# Minibinder substitutions against microcompartment protein CcmK/EutM

Target, CcmK/EutM from Actinomycetes: MMLARVTGRVWHERAVGNLDQRRLVTLQPVGETTTYVAVDLIDVSAPDLVVVAQDEAAQAAVGGDAAGIDLAVVGLVAGADAVEV

Starting binder, 70 residues: NPKKEKMIEMMIAMLASADSEEELKEVFDFIDRVIEEMPEEEREDFARDFDFAMVRYLMENKTISVPESN

In silico complex, binder last:
Amino acid sequence: MMLARVTGRVWHERAVGNLDQRRLVTLQPVGETTTYVAVDLIDVSAPDLVVVAQDEAAQAAVGGDAAGIDLAVVGLVAGADAVEV
Amino acid sequence: NPKKEKMIEMMIAMLASADSEEELKEVFDFIDRVIEEMPEEEREDFARDFDFAMVRYLMENKTISVPESN
Repeated sequence: MMLARVTGRVWHERAVGNLDQRRLVTLQPVGETTTYVAVDLIDVSAPDLVVVAQDEAAQAAVGGDAAGIDLAVVGLVAGADAVEV
Repeated sequence: NPKKEKMIEMMIAMLASADSEEELKEVFDFIDRVIEEMPEEEREDFARDFDFAMVRYLMENKTISVPESN
């Protein structure tokens, strides 16, 4: 479970298997510079601050055939004006 | 295990009560430290149980509200 900033969307990225019909976003974990890709379950946008489930918890949140899913956006931090750091 | 469940409920309550993005990050860091201080054999089970409980909380509430405007 981690706190991350949404940095963008993946428009036409097609992953093999169970990712081909999922919305995907790019994330930057708070305090890190690495960009990750996650399944978007709640329709978030840059620069939203979000809670990201990992591994087994991400797969449980996605449901169905979730094999190979490592990251899923499961919560939005609301009321934060995160335009500035 | 009711002790584990109560600790997880307290951690989620701390996250739900955070007053700013900075405080929310500090609470996540505190939770990570508590887990790191556990015996190695307990860490993975606790972290997994916390993550599942957090997902359930978020699926029911959909948001974490940080501070009301001030």

The site was a largely hydrophobic patch of target strands, flanked by Met1 and by a helix carrying Glu56 and several alanines. The binder covered it with helix 2, helix 3 and a short strand. All structures and effects reported here came from computational predictions, and none was measured. Each trial modified the parent sequence, meaning the best design up to that point.

## The helical face

Trial 1 made D51E, F52Y and V66E. Binder Asp51 had hydrogen-bonded to the backbone of target Met1, Phe52 had rested on target Glu56, Ala57 and Ala60, and Val66 had contacted target Val77 and Ala78. The combination severely impaired predicted binding. Glu51 bonded to the backbone of target Gln54 instead, Tyr52 lost target Ala60, and Glu66 made no lasting contact. Any of these shifts could have contributed.

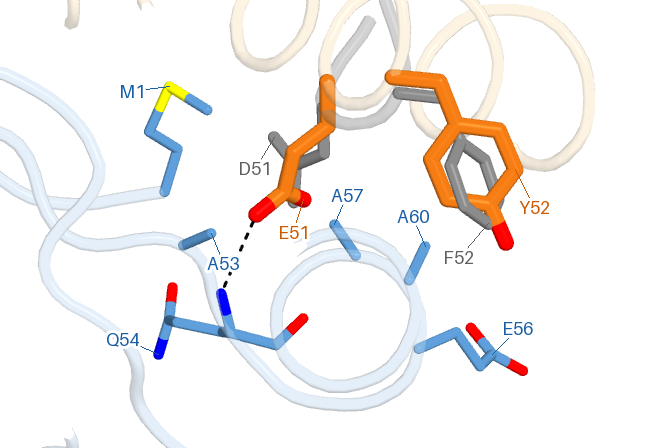
D51E and F52Y near target Met1, Gln54, Glu56 and Ala57, with old side chains gray, new ones orange and target residues blue. Dashes in these pictures mark polar contacts in a single prediction; the text goes by what most predictions agree on, which may be fewer bonds.

Trial 2 combined K25H, F52E and L58I. Binder Lys25 had touched target Val30, Phe52 the target helix, and Leu58 target Val51, Val74 and Gly75. Predicted affinity fell sharply relative to the parent sequence, and no reliable pose emerged. Glu52 would bring a negative charge close to target Glu56, a plausible but unisolated cause.

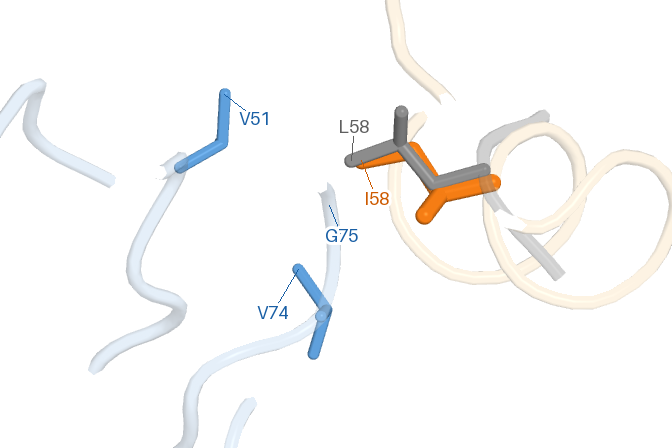
L58I beside target Val51, Val74 and Gly75.

Trial 3 introduced R48Q, F52Y and V55Q. Binder Arg48 had formed a salt bridge with target Glu56, Phe52 had covered the same helix, and Val55 had sat against target Ala57, Ala61 and Val74. The variant was predicted to engage the target far less strongly than the parent sequence did. Its placement was uncertain, but burying a polar glutamine among small hydrophobic residues may have been costly.

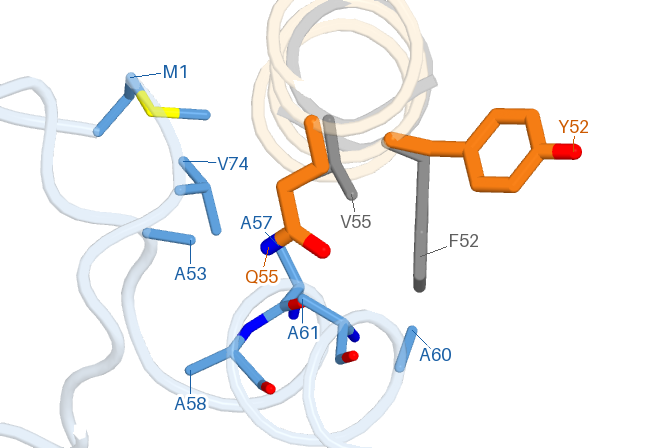
V55Q and F52Y overlaid on the parent pose, near target Ala57, Ala60, Ala61 and Val74.

Trial 4 paired L24D with F28N on binder helix 2. Leu24 had lain against target Leu3 and Val77, and Phe28 against target Met1 and Leu3. Upon these substitutions, the complex was predicted to form much less readily, with no dependable geometry. The small polar side chains probably could not replace the hydrophobic cover over target Leu3.

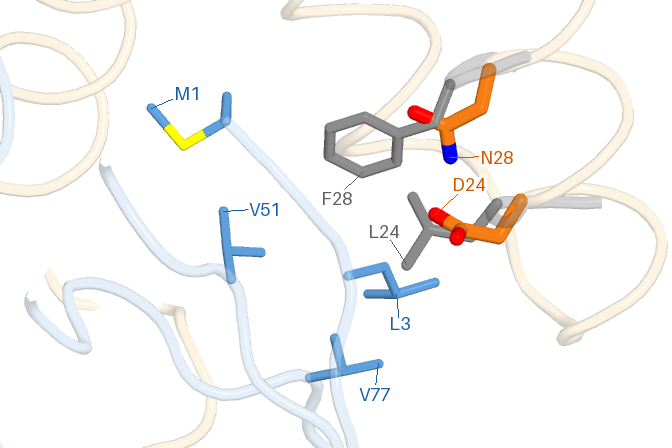
F28N and L24D overlaid on the parent pose, near target Met1, Leu3, Val51 and Val77.

## Helix 2, the strand and the target's N-terminus

Trial 5 made E21V and T63V. Binder Glu21 had formed a salt bridge with target Arg5 and touched target Leu49, while Thr63 had leaned on target Ala78. Essentially no effect on affinity was predicted, and the parent sequence was kept. Val21 contacted target Leu49, Asp81, Ala82 and Val85, with a backbone hydrogen bond to Asp81, and Val63 only grazed target Leu76 and Ala78. The new contacts may have offset the lost salt bridge.

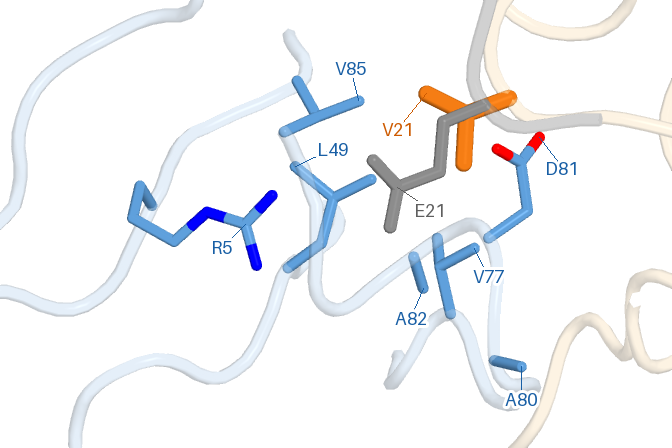
E21V among target Arg5, Leu49, Asp81, Ala82 and Val85.

Trial 6 combined E21Q, L58S and I64W. Binder Glu21 had paired with target Arg5, Leu58 had covered target Val51 and Val74, and Ile64 had shared backbone hydrogen bonds with target Leu76 and Ala78. The modelled interface weakened greatly, leaving the new contacts unresolved. Serine may have left a hydrophobic hollow unfilled, or tryptophan may have crowded the strand pairing.

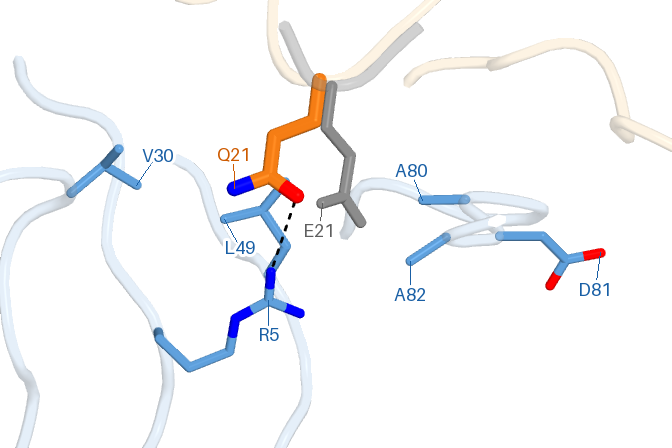
E21Q near target Arg5, Val30 and Leu49.

Trial 7 introduced K25A, F28Y and I64V. Binder Lys25 had met target Val30, Phe28 target Met1 and Leu3, and Ile64 the target's strand backbone. Together they badly impaired predicted binding, and the binder could not be placed with confidence. A buried hydroxyl on Tyr28 was one possible cause, and the two shortened side chains another.

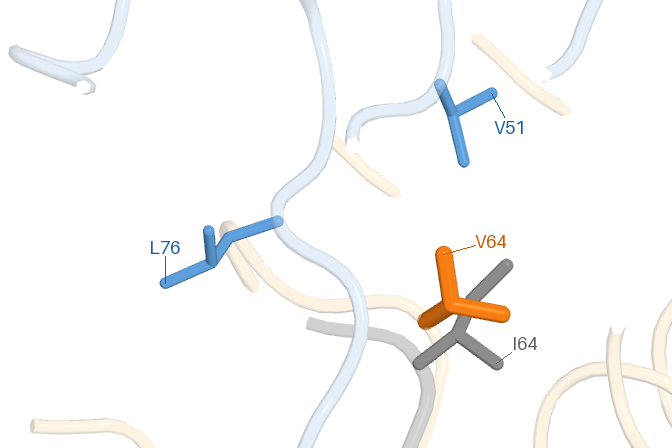
I64V beside target Val51 and Leu76.

Trial 8 made L24I, D51N and F52I. Binder Leu24 had contacted target Leu3 and Val77, Asp51 target Met1, and Phe52 the target helix. Computed affinity dropped far below that of the parent sequence, with no trustworthy pose to inspect. Asparagine removed a charge that may suit the target's N-terminus, and the beta-branched isoleucines may have fitted poorly.

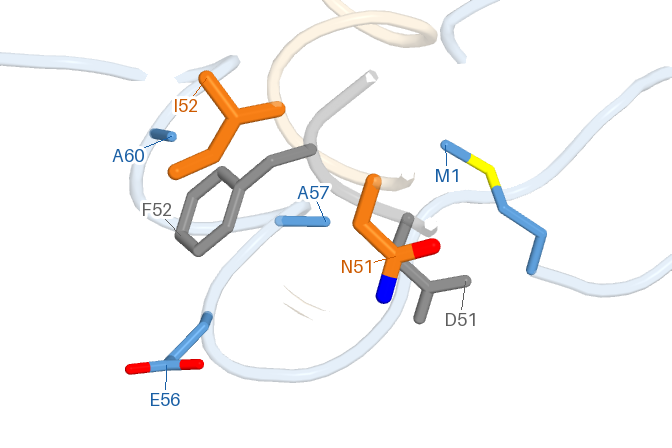
D51N and F52I near target Met1, Glu56, Ala57 and Ala60.

Trial 9 combined E21Y, M54Y and I64W. Binder Glu21 had reached target Arg5 and Leu49, Met54 had rested on target Met1, and Ile64 had paired with target Leu76 and Ala78. The variant was expected to engage the target much more weakly than the parent sequence. Its contacts were undetermined, though the added aromatic bulk could have prevented a close approach.

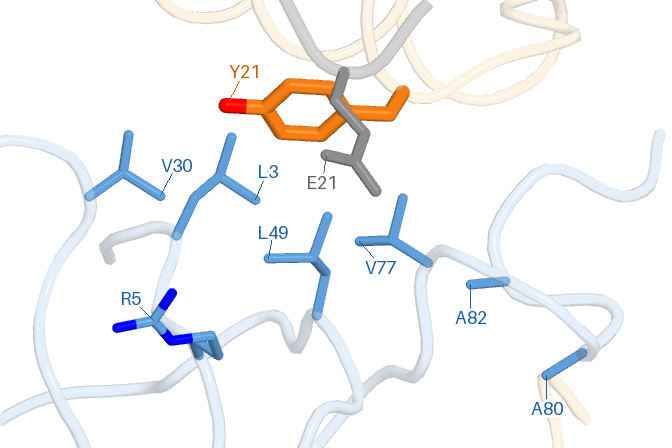
E21Y near target Leu3, Arg5, Val30 and Leu49.

## The loop before the strand and nearby helices

Trial 10 introduced D51T, L58I and K62Y. Binder Asp51 had bonded to target Met1, Leu58 had covered target Val51, Val74 and Gly75, and Lys62 had just brushed target Gly75 and Leu76. The complex was predicted to form far less readily and had no well-defined arrangement. The changes at the two established contacts seemed likelier causes than K62Y, although none was tested alone.

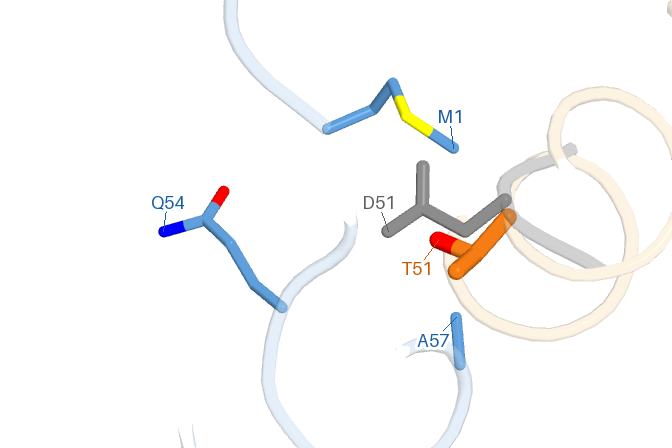
D51T overlaid on the parent pose, near target Met1, Gln54 and Ala57.

Trial 11 paired K6R with K62P. Binder Lys6, on helix 1, had made no persistent target contact, and Lys62 had skimmed target Gly75 and Leu76. The predicted effect on affinity was beneficial, and both substitutions entered the parent sequence. Arg6 stayed off the interface, while Pro62 gained a backbone hydrogen bond with target Leu76. Proline restricts the backbone and may have positioned its own carbonyl to extend the strand pairing, but a contribution from K6R could not be excluded.

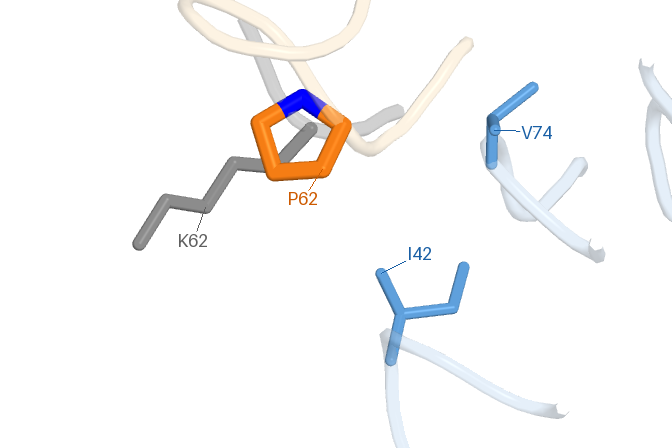
K62P near target Ile42 and Val74.

Trial 12 made K4L, K25I and F52L. Binder Lys4 had lacked a stable target partner, Lys25 had touched target Val30, and Phe52 had spanned target Glu56, Ala57 and Ala60. The modelled interface remained about as strong, and the substitutions were not carried forward. Ile25 touched target Leu3 and Val30, and Leu52 kept target Glu56 and Ala57 but lost Ala60. Binder Arg48 gained packing against target Glu56, while Phe28 lost a contact with target Val51. These gains and losses may have cancelled.

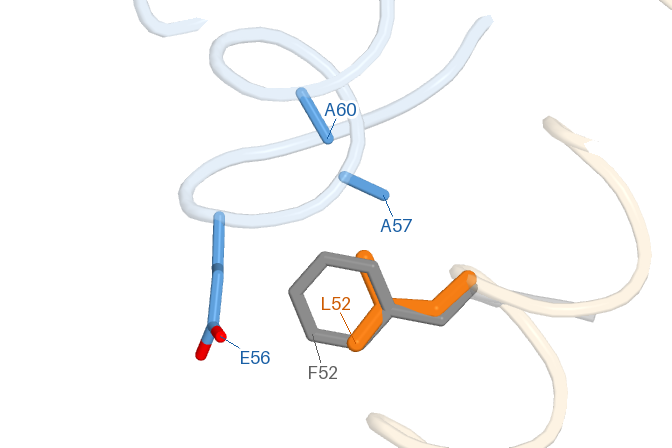
F52L beside target Glu56, Ala57 and Ala60.

Trial 13 combined S20T, A47S and T63V. Binder Ser20 and Ala47 had made no consistent target contact, and Thr63 had only grazed target Leu76 and Ala78 in this parent sequence. Predicted affinity increased, and all three substitutions were carried forward. Contacts at these positions were unchanged and did not explain the gain. Valine suits a strand, but T63V had brought no net benefit alongside E21V in trial 5.

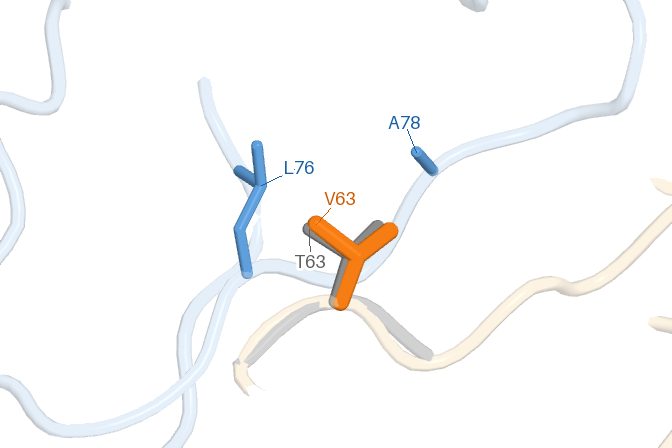
T63V beside target Leu76 and Ala78.

## Helix 3 and the C-terminal loop

Trial 14 paired D51L with V66F. Binder Asp51 had hydrogen-bonded to target Met1, and Val66 had lain against target Val77 with a backbone bond to Ala78. The variant was predicted to engage the target far less strongly than the parent sequence, and its pose was unreliable. A leucine side chain cannot make the Met1 hydrogen bond, and phenylalanine may have been too bulky beside Val77.

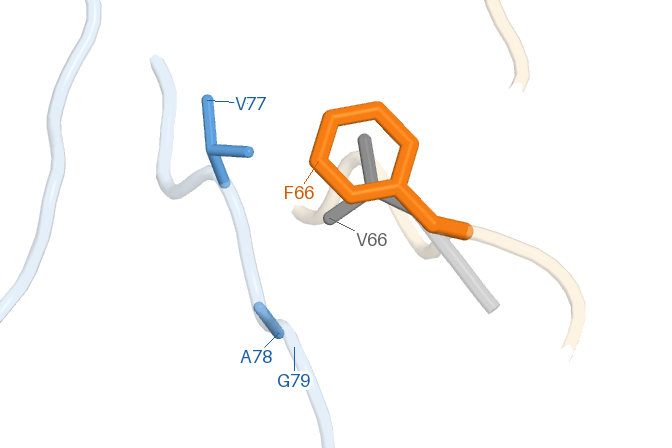
V66F near target Val77, Ala78 and Gly79.

Trial 15 introduced I12V, L58H and E68N. Of the three original binder residues, only Leu58 had held steady contacts, with target Val51, Val74 and Gly75. The complex was expected to form much less readily, and no convincing binding mode was found. A polar histidine ring on this nonpolar patch was the most plausible cause.

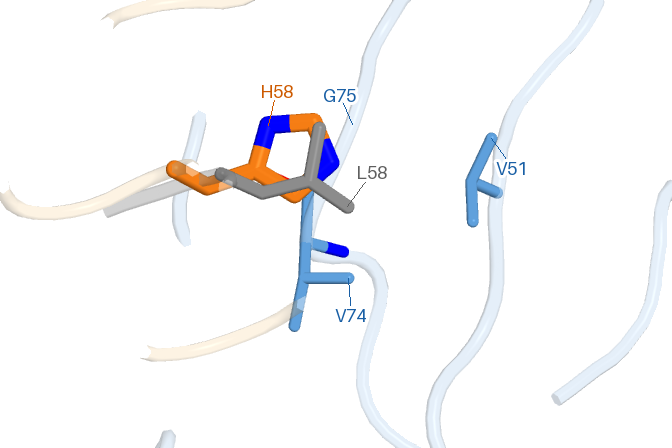
L58H beside target Val51, Val74 and Gly75.

Trial 16 made M11F, K25I and L58H. Binder Met11 had made no lasting target contact, Lys25 had touched target Leu3 and Val30, and Leu58 had occupied the same nonpolar patch. The predicted effect on affinity was strongly detrimental, and new contacts could not be assigned. Since K25I had been tolerated within trial 12, suspicion again fell on L58H, though M11F might have disturbed the binder's fold.

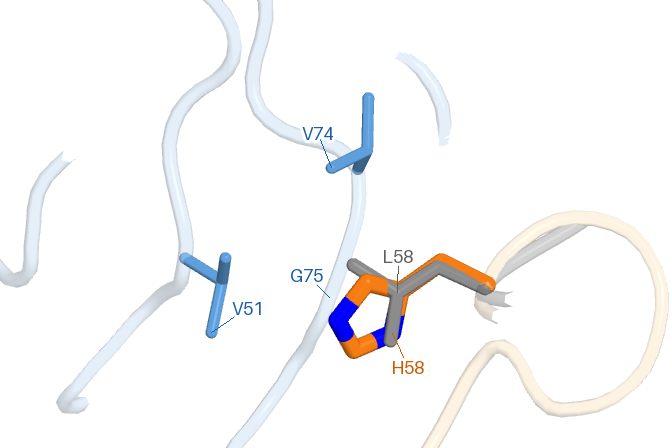
L58H with target Val51, Val74 and Gly75 around it.

Trial 17 combined L24F, F50S and L58P. Binder Leu24 had contacted target Leu3 and Val77, Phe50 target Met1, and Leu58 target Val51, Val74 and Gly75. The modelled interface weakened drastically and gave no secure pose. Proline probably disrupted helix 3, while the size changes at positions 24 and 50 may have spoiled the packing.

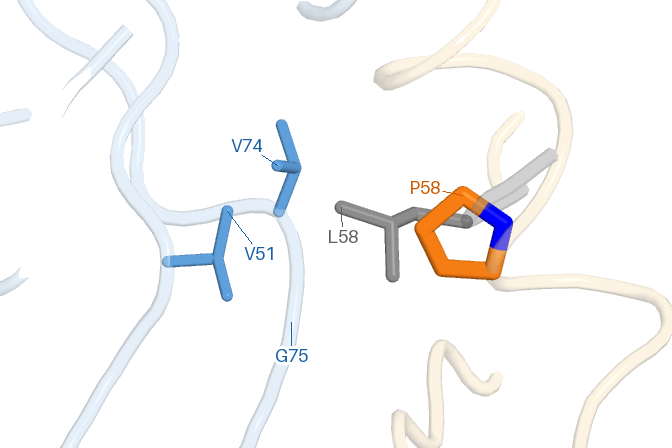
L58P beside target Val51, Val74 and Gly75.

## The whole interface

The best design came from trial 13 and carried K6R, S20T, A47S, K62P and T63V. Its predicted binding was far better than that of the starting binder, and its interface was modelled with confidence.

Final sequence: NPKKERMIEMMIAMLASADTEEELKEVFDFIDRVIEEMPEEEREDFSRDFDFAMVRYLMENPVISVPESN

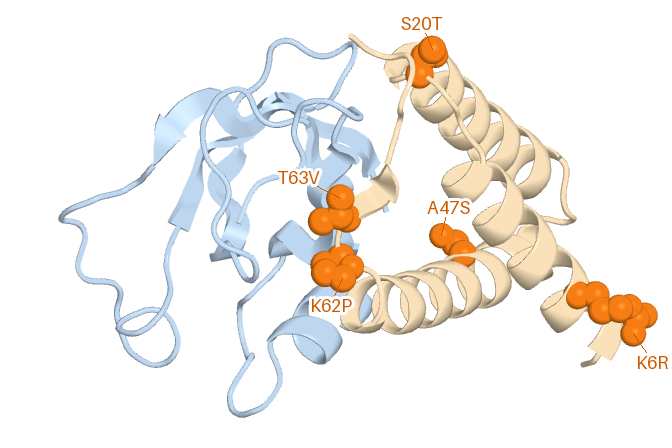
The final complex, with the target pale blue, the binder pale orange and side chains that differ from the start as orange spheres.

The predictions favored keeping a closely fitted hydrophobic face: binder Leu24 and Phe28 over target Leu3, Val55 against the target's helical alanines, and Leu58 on target Val51, Val74 and Gly75. Around target Met1, they favored nonpolar Phe50 and Met54 with a short hydrogen-bond acceptor, Asp51. They also favored backbone pairing of binder Pro62, Ile64 and Val66 along target Leu76 to Ala78, with proline in the loop and branched aliphatic side chains after it. Binder positions 21, 25 and 52 appeared more flexible, accepting valine, isoleucine and leucine respectively.

Because substitutions always came in groups, these preferences remained inferences. The predictions argued against polar side chains on the hydrophobic face, extra aromatic bulk at binder positions 64 and 66, and proline within helix 3. Every variant that replaced binder Leu24, Phe28, Asp51 or Leu58 was predicted to bind far worse, even when the replacement was conservative.